Mutations in a nanobody modelled against Arabidopsis defensin-like protein 233

The starting nanobody had no reliably predicted position on its target, putative defensin-like protein 233 from Arabidopsis thaliana. All structures and outcomes described here were predicted by a structural model and, though plausible, remain untested.

Target sequence: GAPPQDCWNLVTFPAKCGIHGKKKCFKEMESKYQQRFLQCTCKNLKPEPKSPKDEHDCTCQRANPYECNS

Starting nanobody: EVQLVESGGGLVKPGGSLRLSCAASGFSFSRTSMAWFRQAPGKEREFVSAILTSGLTLYADSVKGRFTISRDNAKNSLYLQMNSLRAEDTAVYYCAAFQKGKESVLFQENYAYWGQGTLVTVSS

Structure prediction before any mutation:
């Protein structure tokens, strides 16, 4: 069955998602945590007026629910 | 100055419903993942529900199917519809804004801004 829904991580990274945002999030998250994720969604964030750089959020479901605690 | 102001708490019978609201100001609401936490007397504050910037909604197992989180970005408001209330739902409910750069929405330590809370009492 699917891991618990509460095992999702949200991390902000620089730049826009691009045409392969889902794959980009998998790579960024796997590099950061050195573990696999079951699914990822990428969403571009509207730049803040005082910090006009592009950013995106990766929202990814962890494969190991026991590591949701950090 | 950032403010989160909860409202809608009160006394309700078991099986009843309440709708909590949280009015936000002083930060970019639409860029911010939001959550509800609660603290029952003598217990640690616990995660209830979150709504992420992606639109993904998350719920503690104890409230799944009974509570619905939602947000209205045009009104800078967060909501919690609570149905089928039980005595164990009695708690102070807190609205919280997720801290940019943190990783897990489950932990209260990862939230930058908090409301003062609204008391929900479920009693016959």
């Amino acid at each position: 069955g699917a891991p618990p829904q509460d095992c999702w991580n949200l991390v902000t990274f620089p730049a826009k998602c691009g045409i392969h945002g889902k794959k980009k999030c998998f790579k960024e998250m796997e590099s950061k945590y050195q573990q696999r994720f079951l699914q990822c969604t990428c969403k571009n964030l509207k730049p803040e007026p005082k910090s006009p750089k592009d950013e995106h959020d990766c929202t990814c479901q962890r494969a190991n629910p026991y590591e949701c605690n950090s | 100055e950032v403010q989160l102001v909860e409202s809608g708490g009160g006394l309700v019978k078991p099986g009843g419903s309440l709708r909590l609201s949280c009015a936000a100001s002083g930060f970019s609401f639409s860029r911010t993942s939001m959550a509800w936490f609660r603290q029952a007397p003598g217990k640690e504050r616990e995660f209830v529900s979150a709504i992420l910037t992606s639109g993904l909604t998350l719920y503690a197992d104890s409230v799944k199917g009974r509570f619905t989180i939602s947000r209205d970005n045009a009104k800078n408001s967060l909501y919690l519809q609570m149905n089928s209330l039980r005595a164990e739902d009695t708690a102070v409910y807190y609205c919280a804004a997720f801290q940019k750069g943190k990783e897990s929405v489950l932990f209260q330590e990862n939230y930058a801004y908090w409301g003062q809370g609204t008391l929900v009492t479920v009693s016959s």

Residues were numbered sequentially along each chain, without an antibody numbering scheme.

The first variant changed leucine 52 to valine in the nanobody's CDR2 loop, and serine 104 to arginine and phenylalanine 107 to arginine in CDR3. The original residues had no assignable contacts. In silico, the variant far outperformed the start and became the running best. Val52 rested against target Leu10 and Thr59, Arg104 hydrogen-bonded to target Asn69, and Arg107 formed a salt bridge with target Asp6. These contacts probably anchored the loops, although no single mutation could be credited.

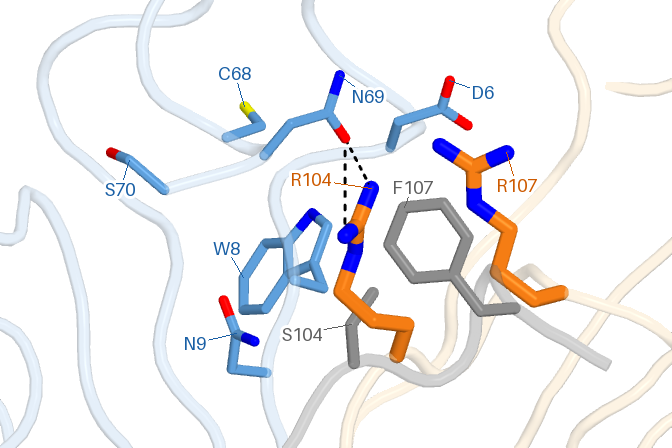
Serine 104 to arginine and phenylalanine 107 to arginine near target Asp6 and Asn69, with old side chains gray, new ones orange and target residues blue. Throughout, dashed lines are the polar contacts of just the one model drawn; only those that persist from model to model count as bonds in the text.

Next came serine 28 to threonine in CDR1, with glutamate 103 to aspartate and valine 105 to leucine in CDR3. Ser28 had grazed target Glu48, and Val105 target Trp8 and Leu10. Glu103 had engaged the target through a backbone hydrogen bond with Leu10, packing against Val11, a salt bridge with Lys32 and a hydrogen bond to Tyr33. Computed performance hardly changed. Asp103 kept the bonds to target Leu10 and Tyr33 but lost Val11 and Lys32, while Leu105 packed against target Leu10.

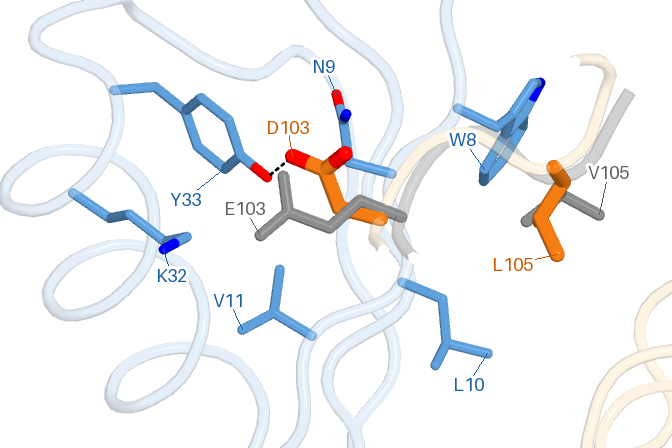
Glutamate 103 to aspartate and valine 105 to leucine beside target Leu10, Lys32 and Tyr33.

The same CDR3 pair was then combined with serine 30 to aspartate, at a CDR1 position without lasting contacts. This variant matched the running best. Asp30 gained a salt bridge to target Lys46, perhaps offset by binder Leu56 losing contact with target Thr59.

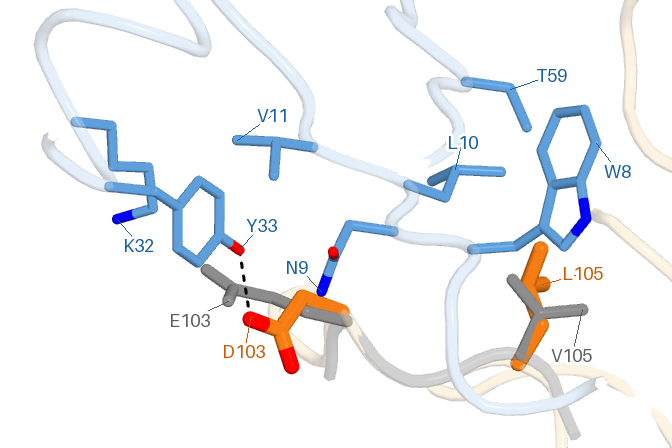
Glutamate 103 to aspartate and valine 105 to leucine with target Leu10, Tyr33 and Thr59.

Arginine 104 to glutamine replaced the side chain lying against target Asn69, and the prediction stayed level. Gln104 hydrogen-bonded to target Asn69 and the backbone of Cys68, suggesting that a positive charge was unnecessary here.

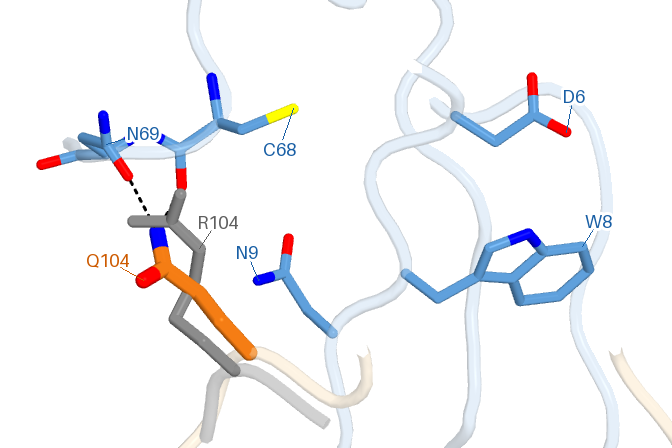
Arginine 104 to glutamine near target Cys68 and Asn69.

Glutamate 103 to aspartate, tried alone, shortened the side chain that reached target Lys32 and Tyr33. It performed about as well as the running best. The bonds to target Leu10 and Tyr33 survived, and the lost salt bridge appeared dispensable.

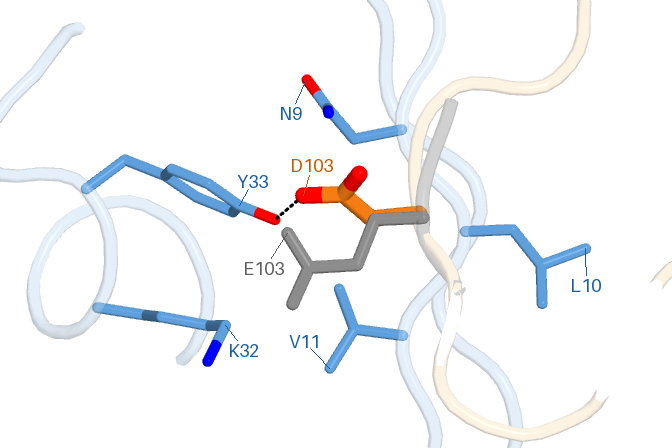
Glutamate 103 to aspartate with target Leu10, Lys32 and Tyr33.

Another variant combined arginine 104 to tyrosine, valine 105 to isoleucine and arginine 107 to histidine. On the target, these residues had respectively bonded to Asn69, brushed Trp8 and Leu10, and paired with Asp6. The combination underperformed in silico. Tyr104 lay against target Asn9, Cys68 and Asn69, Ile105 made a backbone hydrogen bond with target Trp8, and His107 turned to target Asn69. Losing the Asp6 salt bridge may have outweighed these gains.

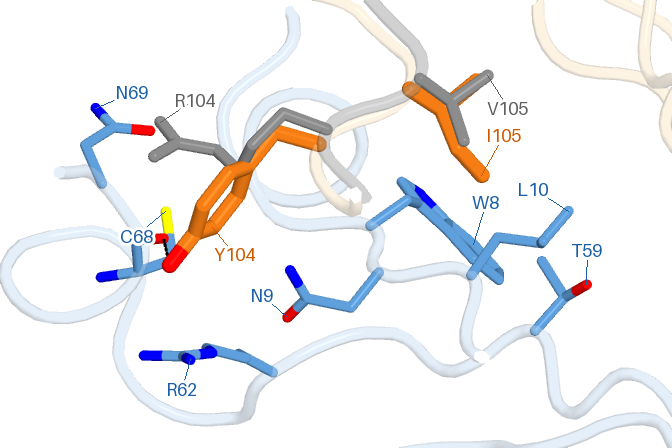
Arginine 104 to tyrosine and valine 105 to isoleucine among target Trp8, Asn9, Leu10 and Cys68.

Glutamate 103 to glutamine kept the shape of the residue paired with target Lys32 but made it neutral. In silico, it underperformed the running best. Gln103 still contacted target Leu10, Val11 and Tyr33. Because aspartate had also lost the salt bridge, yet without penalty, the likely preference was for negative charge in this region, whether directly paired or not.

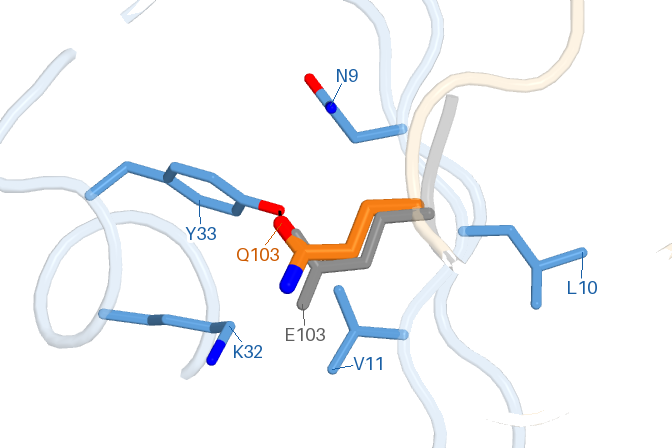
Glutamate 103 to glutamine beside target Val11, Lys32 and Tyr33.

Threonine 53 to arginine in CDR2 was tested with glutamate 103 to threonine and arginine 104 to phenylalanine. Thr53 had touched target Leu45 and hydrogen-bonded to Asp57, while Glu103 and Arg104 had reached target Tyr33 and Asn69, respectively. The variant underperformed by a wide margin in silico. Arg53 paired with target Asp57 and Phe104 spread across target Gln5 to Trp8, but Thr103 lost target Lys32 and Tyr33, and the nanobody shifted. Added bulk and the missing charge at 103 were both plausible causes.

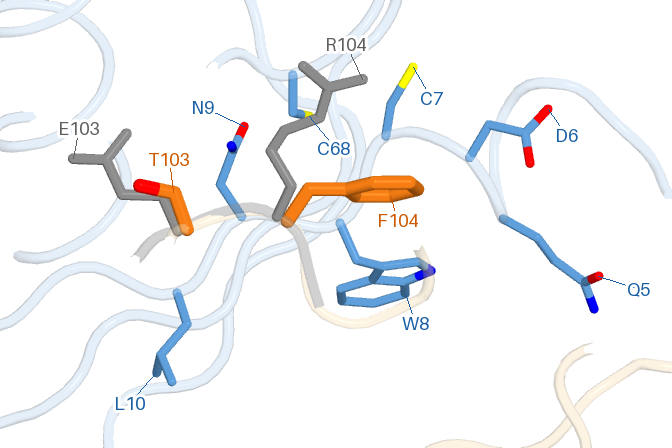
Arginine 104 to phenylalanine and glutamate 103 to threonine along target Gln5 to Leu10.

Glutamate 103 to aspartate returned with leucine 106 to phenylalanine and glutamine 108 to proline, all in CDR3. Leu106 had rested on target Gln5 and Asp6, whereas Gln108 had no stable partner. The outcome was essentially a tie. Phe106 added contact with target Trp8 and a backbone hydrogen bond to Asp6, possibly balanced by binder Ser54 losing its bond to target Thr41. Pro108 remained unengaged.

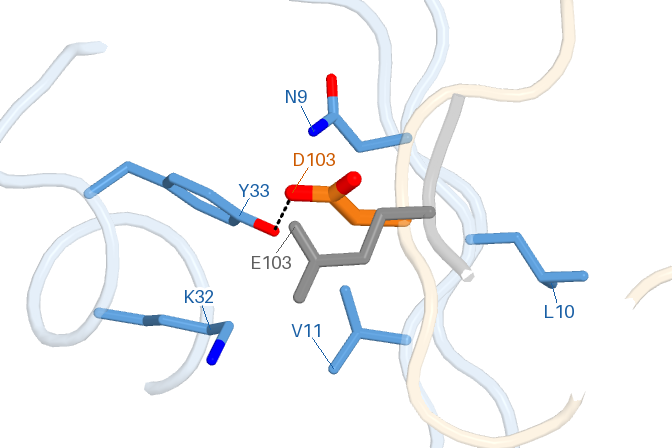
Glutamate 103 to aspartate near target Leu10 and Tyr33.

Serine 30 to aspartate and valine 105 to leucine were then joined by asparagine 110 to serine in CDR3. Of the old residues, only Val105 had touched the target consistently, and only lightly. This variant slightly outperformed the running best in silico, and all three mutations were carried forward. Leu105 packed against target Trp8 and Leu10 and formed a backbone hydrogen bond with Trp8, while Asp30 grazed target Lys46 and Ser110 found no partner. A closer fit to the target strand may have helped, although the leucine was never tested alone and had appeared in two tied variants without that bond.

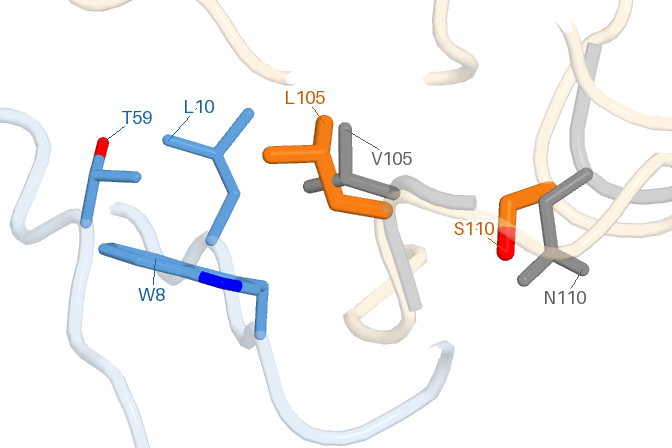
Valine 105 to leucine and asparagine 110 to serine, with target Trp8, Leu10 and Thr59.

The next variant made threonine 53 to aspartate and leucine 58 to tyrosine in CDR2, and reverted leucine 105 to valine. Thr53 had bonded to target Asp57, and both leucines had lain against target Trp8. It underperformed severely in silico, and the nanobody could no longer be placed reliably. Repulsion between Asp53 and target Asp57 was a likely contributor, as was disturbed packing around the tryptophan.

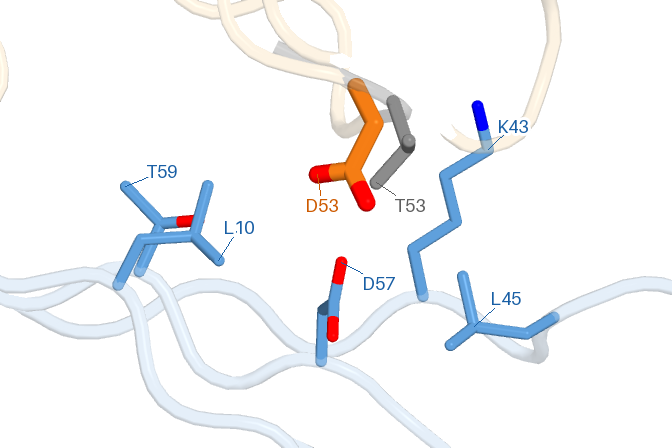
Threonine 53 to aspartate with target Leu45 and Asp57.

Serine 28 to threonine, on its own, altered a residue in glancing contact with target Glu48. Performance was unchanged. Thr28 hydrogen-bonded to that glutamate, but binder Ser54 lost its bond to target Thr41, perhaps an even exchange.

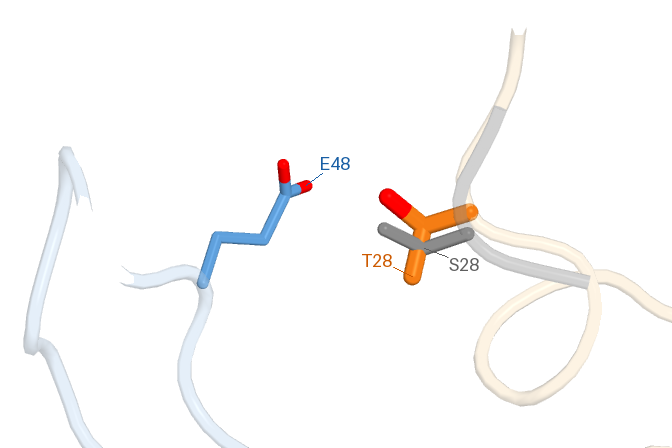
Serine 28 to threonine beside target Glu48.

Glutamate 103 to aspartate was retried in the running best, where Glu103 still contacted target Leu10, Val11, Lys32 and Tyr33. This time it narrowly outperformed in silico and was retained. Asp103 kept the bonds to target Leu10 and Tyr33 and added a backbone hydrogen bond to Asn9. The shorter acid may have suited a loop now paired more closely with the target strand.

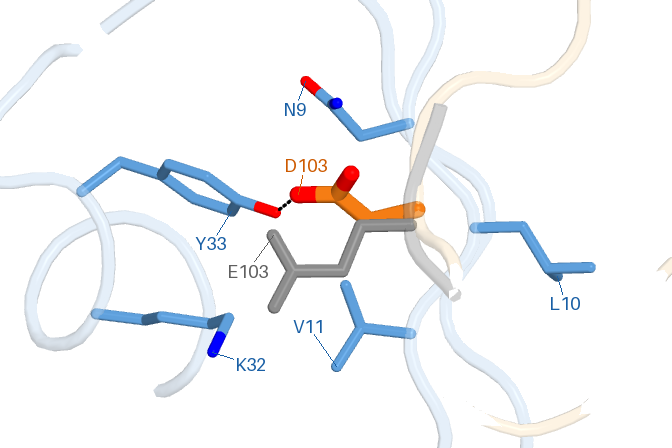
Glutamate 103 to aspartate with target Asn9, Leu10 and Tyr33.

Serine 28 to threonine was next combined with glycine 101 to arginine and glutamine 108 to proline in CDR3. None of the three old residues held a lasting contact. The variant drew level with the running best. Thr28 again bonded to target Glu48, apparently to little effect, while Arg101 and Pro108 engaged nothing steadily.

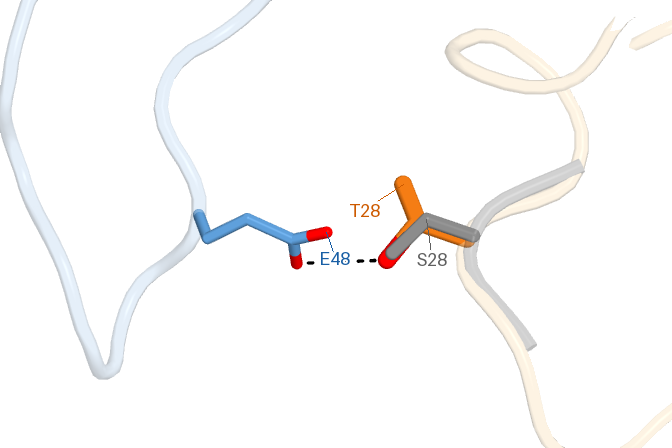
Serine 28 to threonine near target Glu48.

Arginine 104 to tyrosine, now in isolation, replaced the partner of target Asn69. It neither outperformed nor underperformed. Tyr104 packed against target Cys7, Asn9 and Cys68 and hydrogen-bonded to Arg62, which probably compensated. This tolerance hinted that the earlier variant containing Tyr104 had suffered from its other mutations.

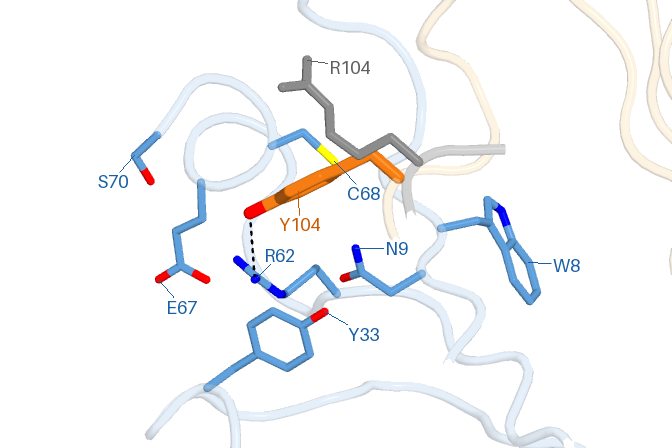
Arginine 104 to tyrosine among target Asn9, Arg62 and Cys68.

The best design overall carried Asp30, Val52, Asp103, Arg104, Leu105, Arg107 and Ser110. It far outperformed the start in silico, and its interface was predicted with confidence.

Final nanobody: EVQLVESGGGLVKPGGSLRLSCAASGFSFDRTSMAWFRQAPGKEREFVSAIVTSGLTLYADSVKGRFTISRDNAKNSLYLQMNSLRAEDTAVYYCAAFQKGKDRLLRQESYAYWGQGTLVTVSS

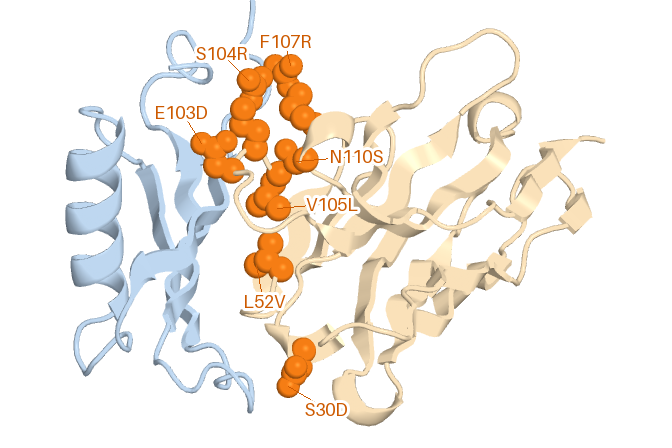
The final complex, with the target pale blue, the nanobody pale orange and side chains that differ from the start as orange spheres.

The predictions favored a binder whose CDR3 backbone paired with the target strand from Trp8 to Leu10, with hydrophobic side chains covering those two residues, here binder Leu56, Leu58, Phe98, Leu105 and Leu106. They favored an acid at binder position 103, bonded to target Tyr33, whereas position 104 accepted arginine, glutamine or tyrosine. In CDR2, small side chains carried the contacts: Val52 against target Thr59, Thr53 bonded to target Asp57, and Ser54 bonded to target Thr41. Binder Arg31, never mutated, formed salt bridges with target Glu48 and Glu55. The clearest change to avoid was neutralizing position 103. Charged residues at 53, tyrosine at 58 and histidine at 107 also appeared only in underperforming variants, although always alongside other mutations.